Designing a nanobody against an ArsR family transcriptional regulator

Target, an ArsR family transcriptional regulator from Pseudomonadota (possibly one domain of it): MSETIRHIVRRAILELLADIGGRHNDAELKLLLQPMGHRVSGREIRADLQQLCDERLVALEAVGGYLIAEITEDGRDCAEGNLVAPGVYRHRVMR

Starting nanobody (VHH): QVQLVESGGGLVQAGGSLRLSCAASGYLDGIKLVGWFRQAPGKEREGVAAMIIRTGRLLYADSVKGRFTISRDKGKNTVYLQMDSLKPEDTATYYCAALQRIPGGYHIFHWGQGTQVTVSS

Structure prediction before any mutation:
Amino acid sequence: MSETIRHIVRRAILELLADIGGRHNDAELKLLLQPMGHRVSGREIRADLQQLCDERLVALEAVGGYLIAEITEDGRDCAEGNLVAPGVYRHRVMR
Amino acid sequence: QVQLVESGGGLVQAGGSLRLSCAASGYLDGIKLVGWFRQAPGKEREGVAAMIIRTGRLLYADSVKGRFTISRDKGKNTVYLQMDSLKPEDTATYYCAALQRIPGGYHIFHWGQGTQVTVSS
């Protein structure tokens, strides 16, 4: 997949986590991305979650073979278009 | 605890419409999302539409956008999927699902039994 598509998926992950809150594992997020128009493999979503964690947009915990994600304050700002982060599609600038 | 019961499936001609219902009962506190997933024979289950309960945000897979509408009757604890302009590709078992927050800040999915939708050409 192109880098642009991965950036769009990472933004969708942040938007989803901002909307529902709480802690969610990678398998749950993979399922929830589908009604957002995104089909990702388990390998792809784990890589995307790690990239978001590297940029401090989500917190990750590895438990029993799953990655558990929770959005950070910076992640919420990024989802809302108030923060620009590497590897995440830029939110449309609003007036 | 949470029970989800789907109804409204059936056989319909291409171009037709169906409305699926998902009645929820039991302990409904902490439901964050309700949605519809589908699975065709030999394929993986895929997400079709969902509603974020806190914000009312509606989510749709690209393949159904403009044709399917998710809605809710809050007074009846029921979520609907209106399916218009049906295509043979929409043939699948449709499942209602709910994502519920549980103690510890984790979540679980609850699934209904599924209802069959068959679209003939």
């Amino acid at each position: 997949m192109s880098e642009t598509i991965r950036h769009i998926v990472r933004r969708a992950i942040l938007e989803l986590l901002a909307d529902i809150g709480g802690r969610h594992n990678d398998a749950e997020l993979k399922l929830l991305l589908q009604p957002m128009g995104h089909r990702v493999s388990g390998r792809e979503i784990r890589a995307d979650l790690q990239q978001l964690c590297d940029e401090r947009l989500v917190a990750l915990e590895a438990v029993g073979g799953y990655l558990i994600a929770e959005i950070t304050e910076d992640g919420r700002d990024c989802a809302e278009g108030n923060l620009v982060a590497p590897g995440v599609y830029r939110h449309r600038v609003m007036r | 605890q949470v029970q989800l019961v789907e109804s409204g499936g059936g056989l319909v001609q291409a171009g037709g419409s169906l409305r699926l219902s998902c009645a929820a009962s039991g302990y409904l506190d902490g439901i964050k999302l309700v949605g519809w997933f589908r699975q065709a024979p030999g394929k993986e289950r895929e997400g079709v539409a969902a509603m974020i309960i806190r914000t009312g945000r509606l989510l749709y897979a690209d393949s159904v956008k403009g044709r399917f509408t998710i809605s809710r009757d809050k007074g009846k604890n029921t979520v609907y999927l209106q399916m218009d302009s049906l295509k043979p590709e929409d043939t699948a078992t449709y499942y209602c699902a709910a994502l519920q927050r549980i103690p510890g800040g984790y979540h679980i999915f609850h699934w209904g039994q599924g209802t069959q939708v068959t679209v003939s050409s």

The site combined helical target residues, mainly E15 to I20 and E28 to M36, with the G21 to H24 loop, the loop residues G37 and R39, and E70 on a strand. It offered hydrophobic side chains (I20, L31, L32, P35, M36) interspersed with charged ones. Both chains are numbered sequentially, without an antibody numbering scheme. All complexes were modeled, and the binding outcomes are predictions drawn from them rather than measurements.

In the starting design, binder L33 in CDR1 lay against target L32, and CDR2 covered target D19, I20, P35 and M36. CDR3 ran along the target's G22 to H24 stretch and reached its E28 and L32, while the framework met target L31, Q34, P35 and R39. Each step made substitutions in the current lead, initially this design, and was compared with it.

The first step, I52→V/L99→Y/Y106→A, ranked lower than the starting design. In CDR2, I52 had rested on target D19 and I20. In CDR3, L99 had grazed target I20, H24, E28 and L32, and Y106 had hydrogen-bonded to target R23 and touched I68. The variant could not be placed reliably, so its contacts were unknown. Trimming two side chains may have removed useful surface, or tyrosine may have crowded position 99.

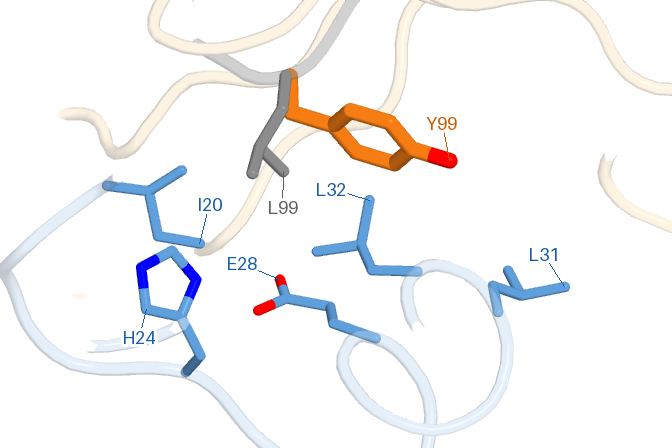
L99→Y, laid onto the earlier design's pose near target I20, H24, E28, L31 and L32, with the old side chain gray, the new one orange and target residues blue. Only one of the repeated predictions is pictured each time, with dashes for its possible hydrogen bonds; the discussion ignores those that don't recur across predictions.

R54→T/G105→N was predicted to improve binding and became the current lead. In CDR2, R54 had hydrogen-bonded to the backbone of target D19, a residue that threonine only brushed. In CDR3, G105 had made a backbone hydrogen bond with target R23, whereas asparagine lay against target G22 and R23 and hydrogen-bonded to E70, a natural partner for its amide. Binder K32 and R101 also gained contacts with target I20. This step did not separate the effects of the two substitutions.

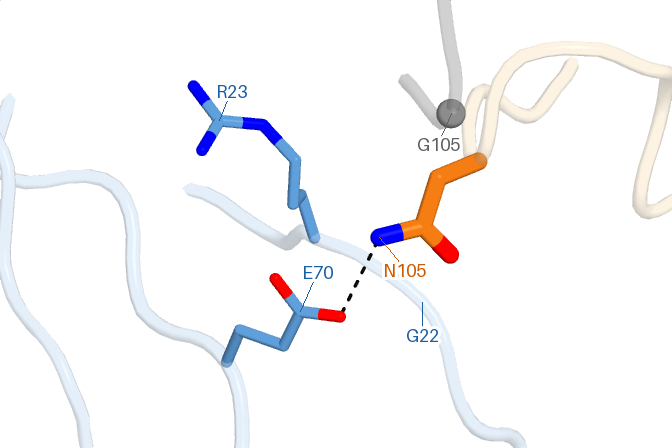
G105→N beside target G22, R23 and E70.

Next came K32→A/A50→T, which scored above the current lead and replaced it. Alanine at CDR1 position 32 kept only a trace of the lysine's contact with target I20. CDR2 position 50 met target P35 both before and after, and binder R57 lost its salt bridge to target E15. Removing a charge beside a hydrophobic residue may have helped, as may a fuller fit against the proline, but the contacts showed no clear cause.

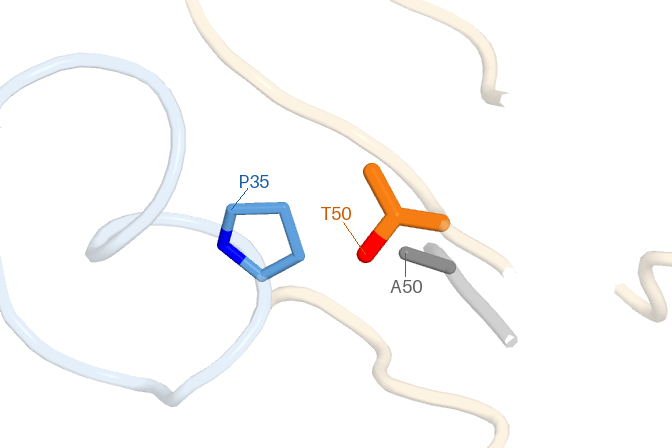
A50→T next to target P35.

D29→P was expected to enhance affinity and was carried forward. Neither residue at this CDR1 position touched the target consistently. Elsewhere, binder A32 settled against target I20, and framework F37 against target L32. Because proline restricts the backbone, it plausibly favored a loop shape that seated these neighbors better, although losing the negative charge could also have mattered.

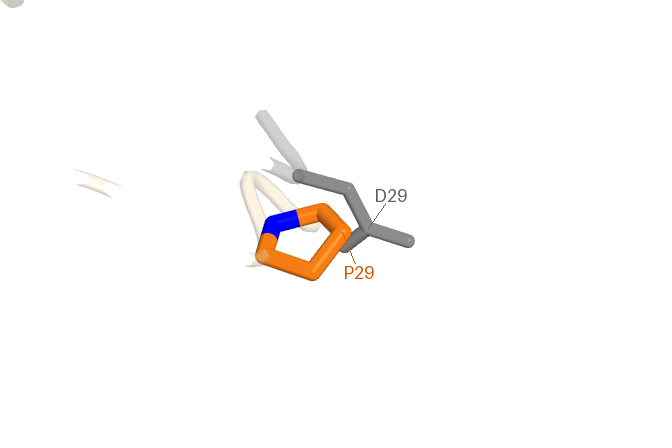
D29→P, with no target residue close enough to be drawn.

With A32→M/L33→I/L99→Q, the design was expected to be a much weaker binder. In CDR1, methionine made less contact with target I20 than alanine had, while isoleucine retained the leucine's contacts with target I20 and L32. Glutamine at 99 exchanged packing against target H24 for hydrogen bonds to H24 and E28. CDR3 gained other contacts, including hydrogen bonds to target G21 and R23, but binder F37 lost target L32 and binder N105 lost its bond to target E70. The new polar contacts apparently did not make up for altered packing, though no single substitution could be blamed.

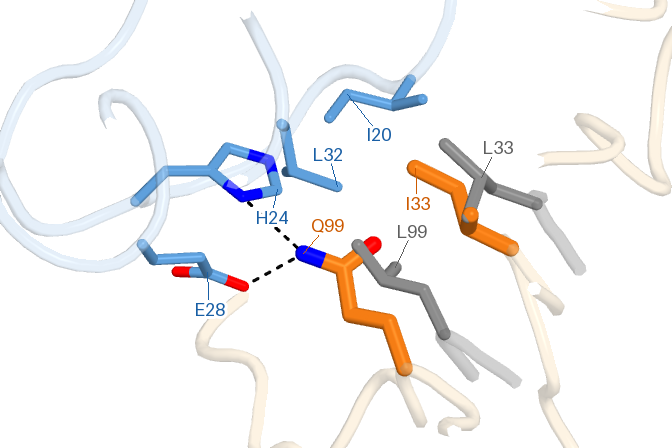
L99→Q and L33→I among target I20, H24, E28 and L32.

P29→D/T55→S ranked below the current lead. Position 29 again stayed clear of the target, and serine in CDR2 gave up the threonine's faint touch on target D19. Binder A32 lost the contact with target I20 that had arrived with the proline. This fitted an indirect role for P29, although the serine may have contributed.

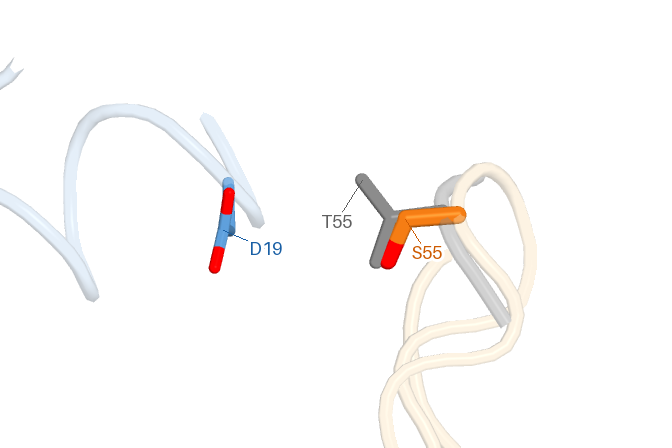
T55→S near target D19.

T54→R/I108→T left predicted binding about the same and was not kept. Arginine, like threonine, only skimmed target D19, and T108 in CDR3 came into marginal contact with target E28, where isoleucine had made no lasting contact. Binder L99 gained target I20, and F109 gained a backbone hydrogen bond to target E28. However, binder F37 lost target L32, and N105 lost its bonds to target R23 and E70, so gains and losses may have canceled.

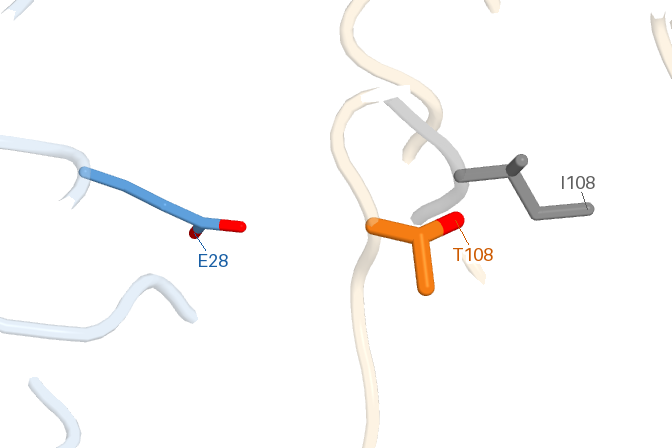
I108→T near target E28.

A far lower ranking followed L33→N/T54→H, for which no dependable complex emerged. L33 had spanned target I20 and L32, while T54 had been at the fringe of target D19. Putting a polar amide between two hydrophobic side chains was the likelier problem, but histidine was not tested alone.

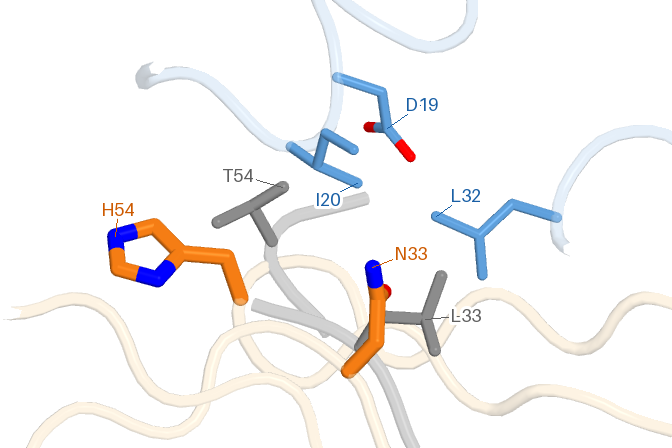
L33→N and T54→H with target D19, I20 and L32.

L59→W/N105→L was predicted to impair binding severely, and its placement was also uncertain. L59 in CDR2 had lain against target P35, and N105 had bonded to target R23 and E70. Tryptophan may have been too large for the surface by the proline, and a leucine side chain could not hydrogen-bond to the glutamate. Either could have contributed.

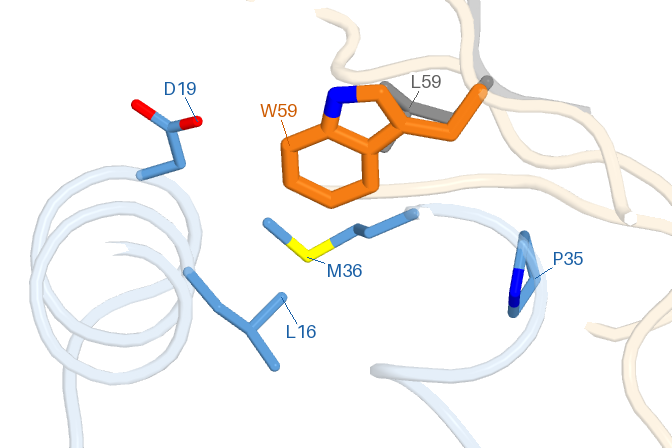
L59→W with target L16, D19, P35 and M36.

The combination L28→I/T54→R/Y106→N was expected to be a stronger binder and became the current lead. This time R54 formed a salt bridge with target D19, pairing opposite charges where threonine had hardly reached. Binder positions 28 in CDR1 and 106 in CDR3 had no persistent target contact before or after. The bridge was the visible change, but arginine had been restored earlier without a net gain, and the other substitutions could have acted through loop shape.

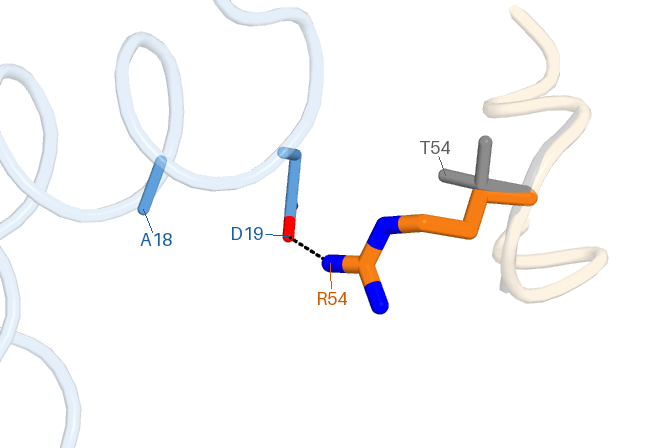
T54→R beside target A18 and D19.

R54→V scored level with the current lead, which stayed in place. Valine gave up the salt bridge and only grazed target D19. The bridge therefore seemed dispensable, perhaps because water competes well for charges at the edge of an interface. It also suggested that the preceding gain owed something to I28 or N106.

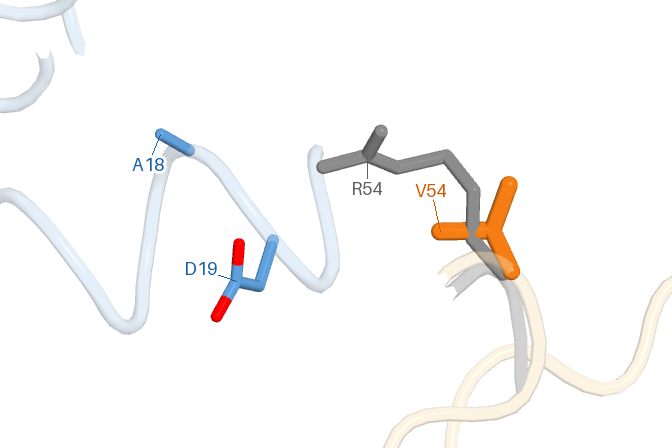
R54→V beside target A18 and D19.

T50→V/H107→R was expected to reduce affinity sharply. Valine still met target P35. In CDR3, H107 had hydrogen-bonded to the backbone of target R23 and to E28, while lying against H24 and E28. Arginine kept the R23 and H24 contacts and formed a salt bridge with E28, and binder L99 gained target I20. These contacts did not explain the drop. The compact histidine ring, or the threonine hydroxyl, may have mattered more than the new charge pair.

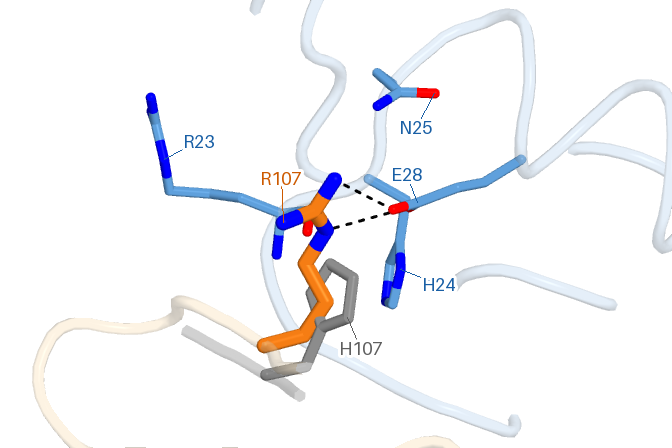
H107→R with target R23, H24, N25 and E28.

On its own, L33→F scored far below the current lead. Phenylalanine kept the contact with target L32 but lost I20. Binder H107 also stopped packing against target E28, although R57 regained its bridge to target E15. Hydrophobicity was evidently not enough at position 33, where a rigid ring probably fitted less well than leucine.

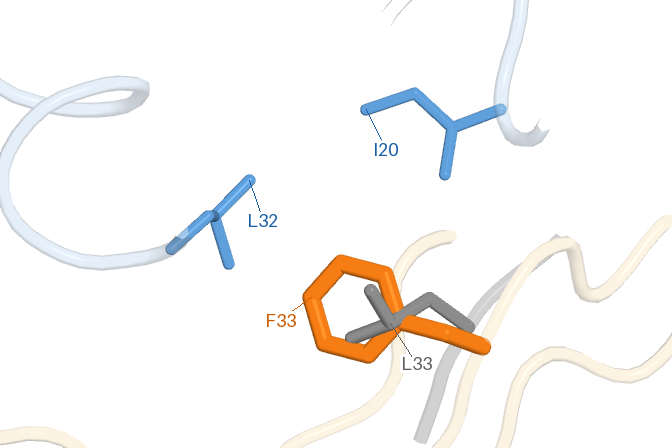
L33→F with target I20 and L32.

L59→I likewise made for a much weaker predicted binder. Both isomers contacted target P35 and M36, but with isoleucine, binder T50 lost its contact with P35. Moving the branch closer to the backbone may have disturbed how positions 50 and 59 fitted around the proline. Together with the tryptophan variant, this pointed to a strict shape preference.

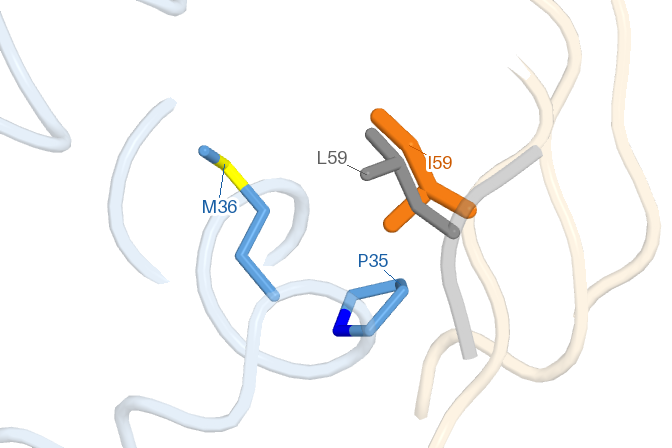
L59→I against target P35 and M36.

Reverting with N105→G made little difference to the ranking, and the asparagine was retained. Glycine kept the backbone hydrogen bond with target R23 but lost the packing against G22 and R23 and the bond to E70, while binder R57 regained target E15. The asparagine side chain thus appeared optional in this design, which cautioned against crediting it with the second step's gain.

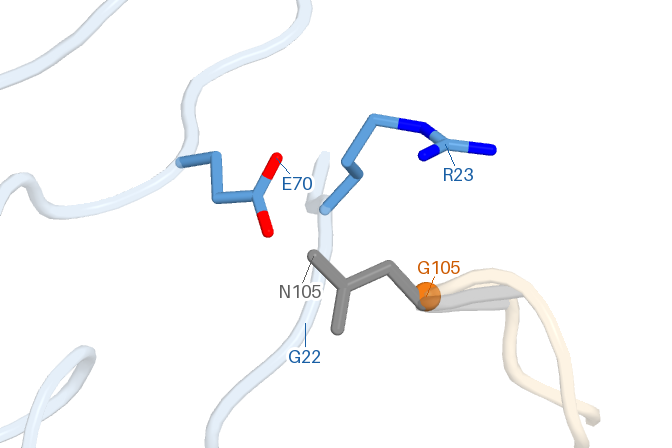
N105→G with target G22, R23 and E70.

G30→N was expected to leave affinity essentially unchanged and was not adopted. Neither residue at this CDR1 position made steady contact with the target, so there was presumably room for a small polar side chain but nothing for it to engage.

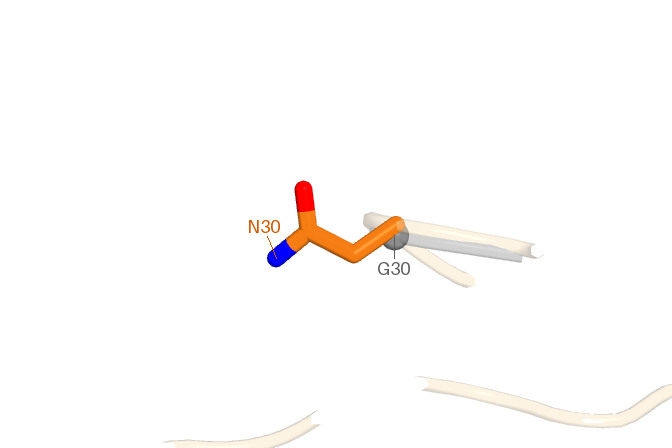
G30→N, with no target residue near enough to be shown.

L33→N/F109→H ranked far lower and yielded no trustworthy placement. L33 had contacted target I20 and L32, and F109 in CDR3 had contacted target E28 and L32. Both substitutions made the cover over target L32 more polar, a plausible cause. Both variants carrying N33 had fared badly, though it was never tried alone.

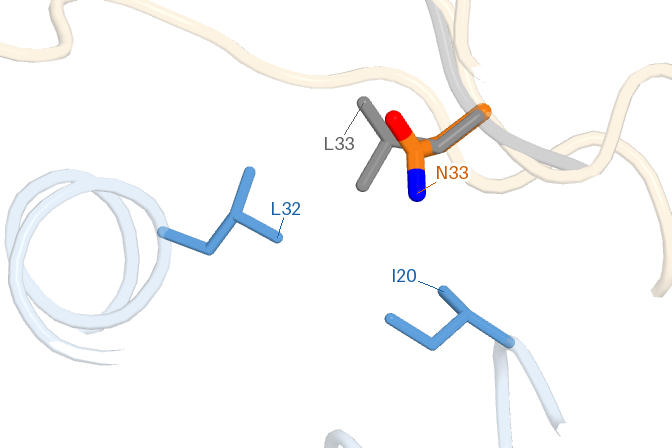
L33→N, laid onto the earlier design's pose with target I20 and L32.

T50→A/H107→F was predicted to impair binding greatly. Alanine still touched target P35. Phenylalanine lay against target G21, G22 and H24 but could not make the histidine's hydrogen bonds to R23 and E28. Binder R54 and N106 gained hydrogen bonds to target D19 and R23, respectively, while binder L33 lost target I20, F37 lost L32 and L99 lost H24. With the arginine variant, this suggested that position 107 needed both a compact ring and hydrogen bonding, but position 50 had changed on both occasions.

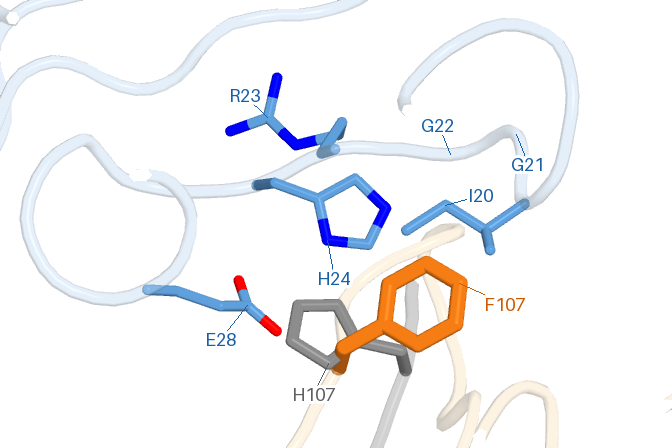
H107→F with target I20, G21, G22, R23, H24 and E28.

The best design overall came from the tenth step. It carried L28→I/D29→P/K32→A/A50→T/G105→N/Y106→N, with R54 restored, and it ranked far higher than the start, with a confidently modeled interface.

Final nanobody: QVQLVESGGGLVQAGGSLRLSCAASGYIPGIALVGWFRQAPGKEREGVATMIIRTGRLLYADSVKGRFTISRDKGKNTVYLQMDSLKPEDTATYYCAALQRIPGNNHIFHWGQGTQVTVSS

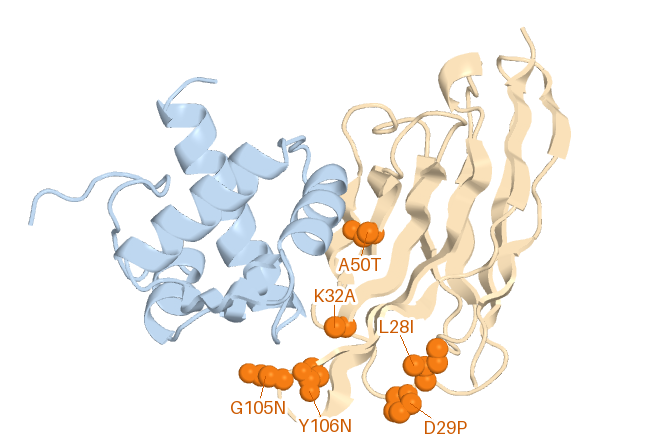
The final complex, with the target pale blue, the binder pale orange and side chains that differ from the start shown as orange spheres.

The predictions favored closely fitted hydrophobic cover for two patches on this target. Target I20, L31 and L32 were covered by binder A32, L33, F37, F109 and W111, and target P35 and M36 by binder T50 and L59. Leucine at 33 and 59 had the clearest support, since even a hydrophobic replacement at either position was heavily penalized. Proline at 29 was favored despite making no contact, probably for its effect on CDR1.

Along the target's R23, H24 and E28, the predictions favored the hydrogen-bonding H107 with a nonpolar L99 beside it, though that evidence came from combined substitutions. Framework bonds to target Q34 and P35, salt bridges from binder E44 and E46 to target K30 and R39, and the bridge from R57 to target D19 completed the modeled interface but were not tested. Position 54 accepted arginine or valine, and 105 accepted asparagine or glycine. The changes to avoid were polar or aromatic residues at 33, larger or differently branched ones at 59, and trading a well-fitted side chain for an extra hydrogen bond or salt bridge.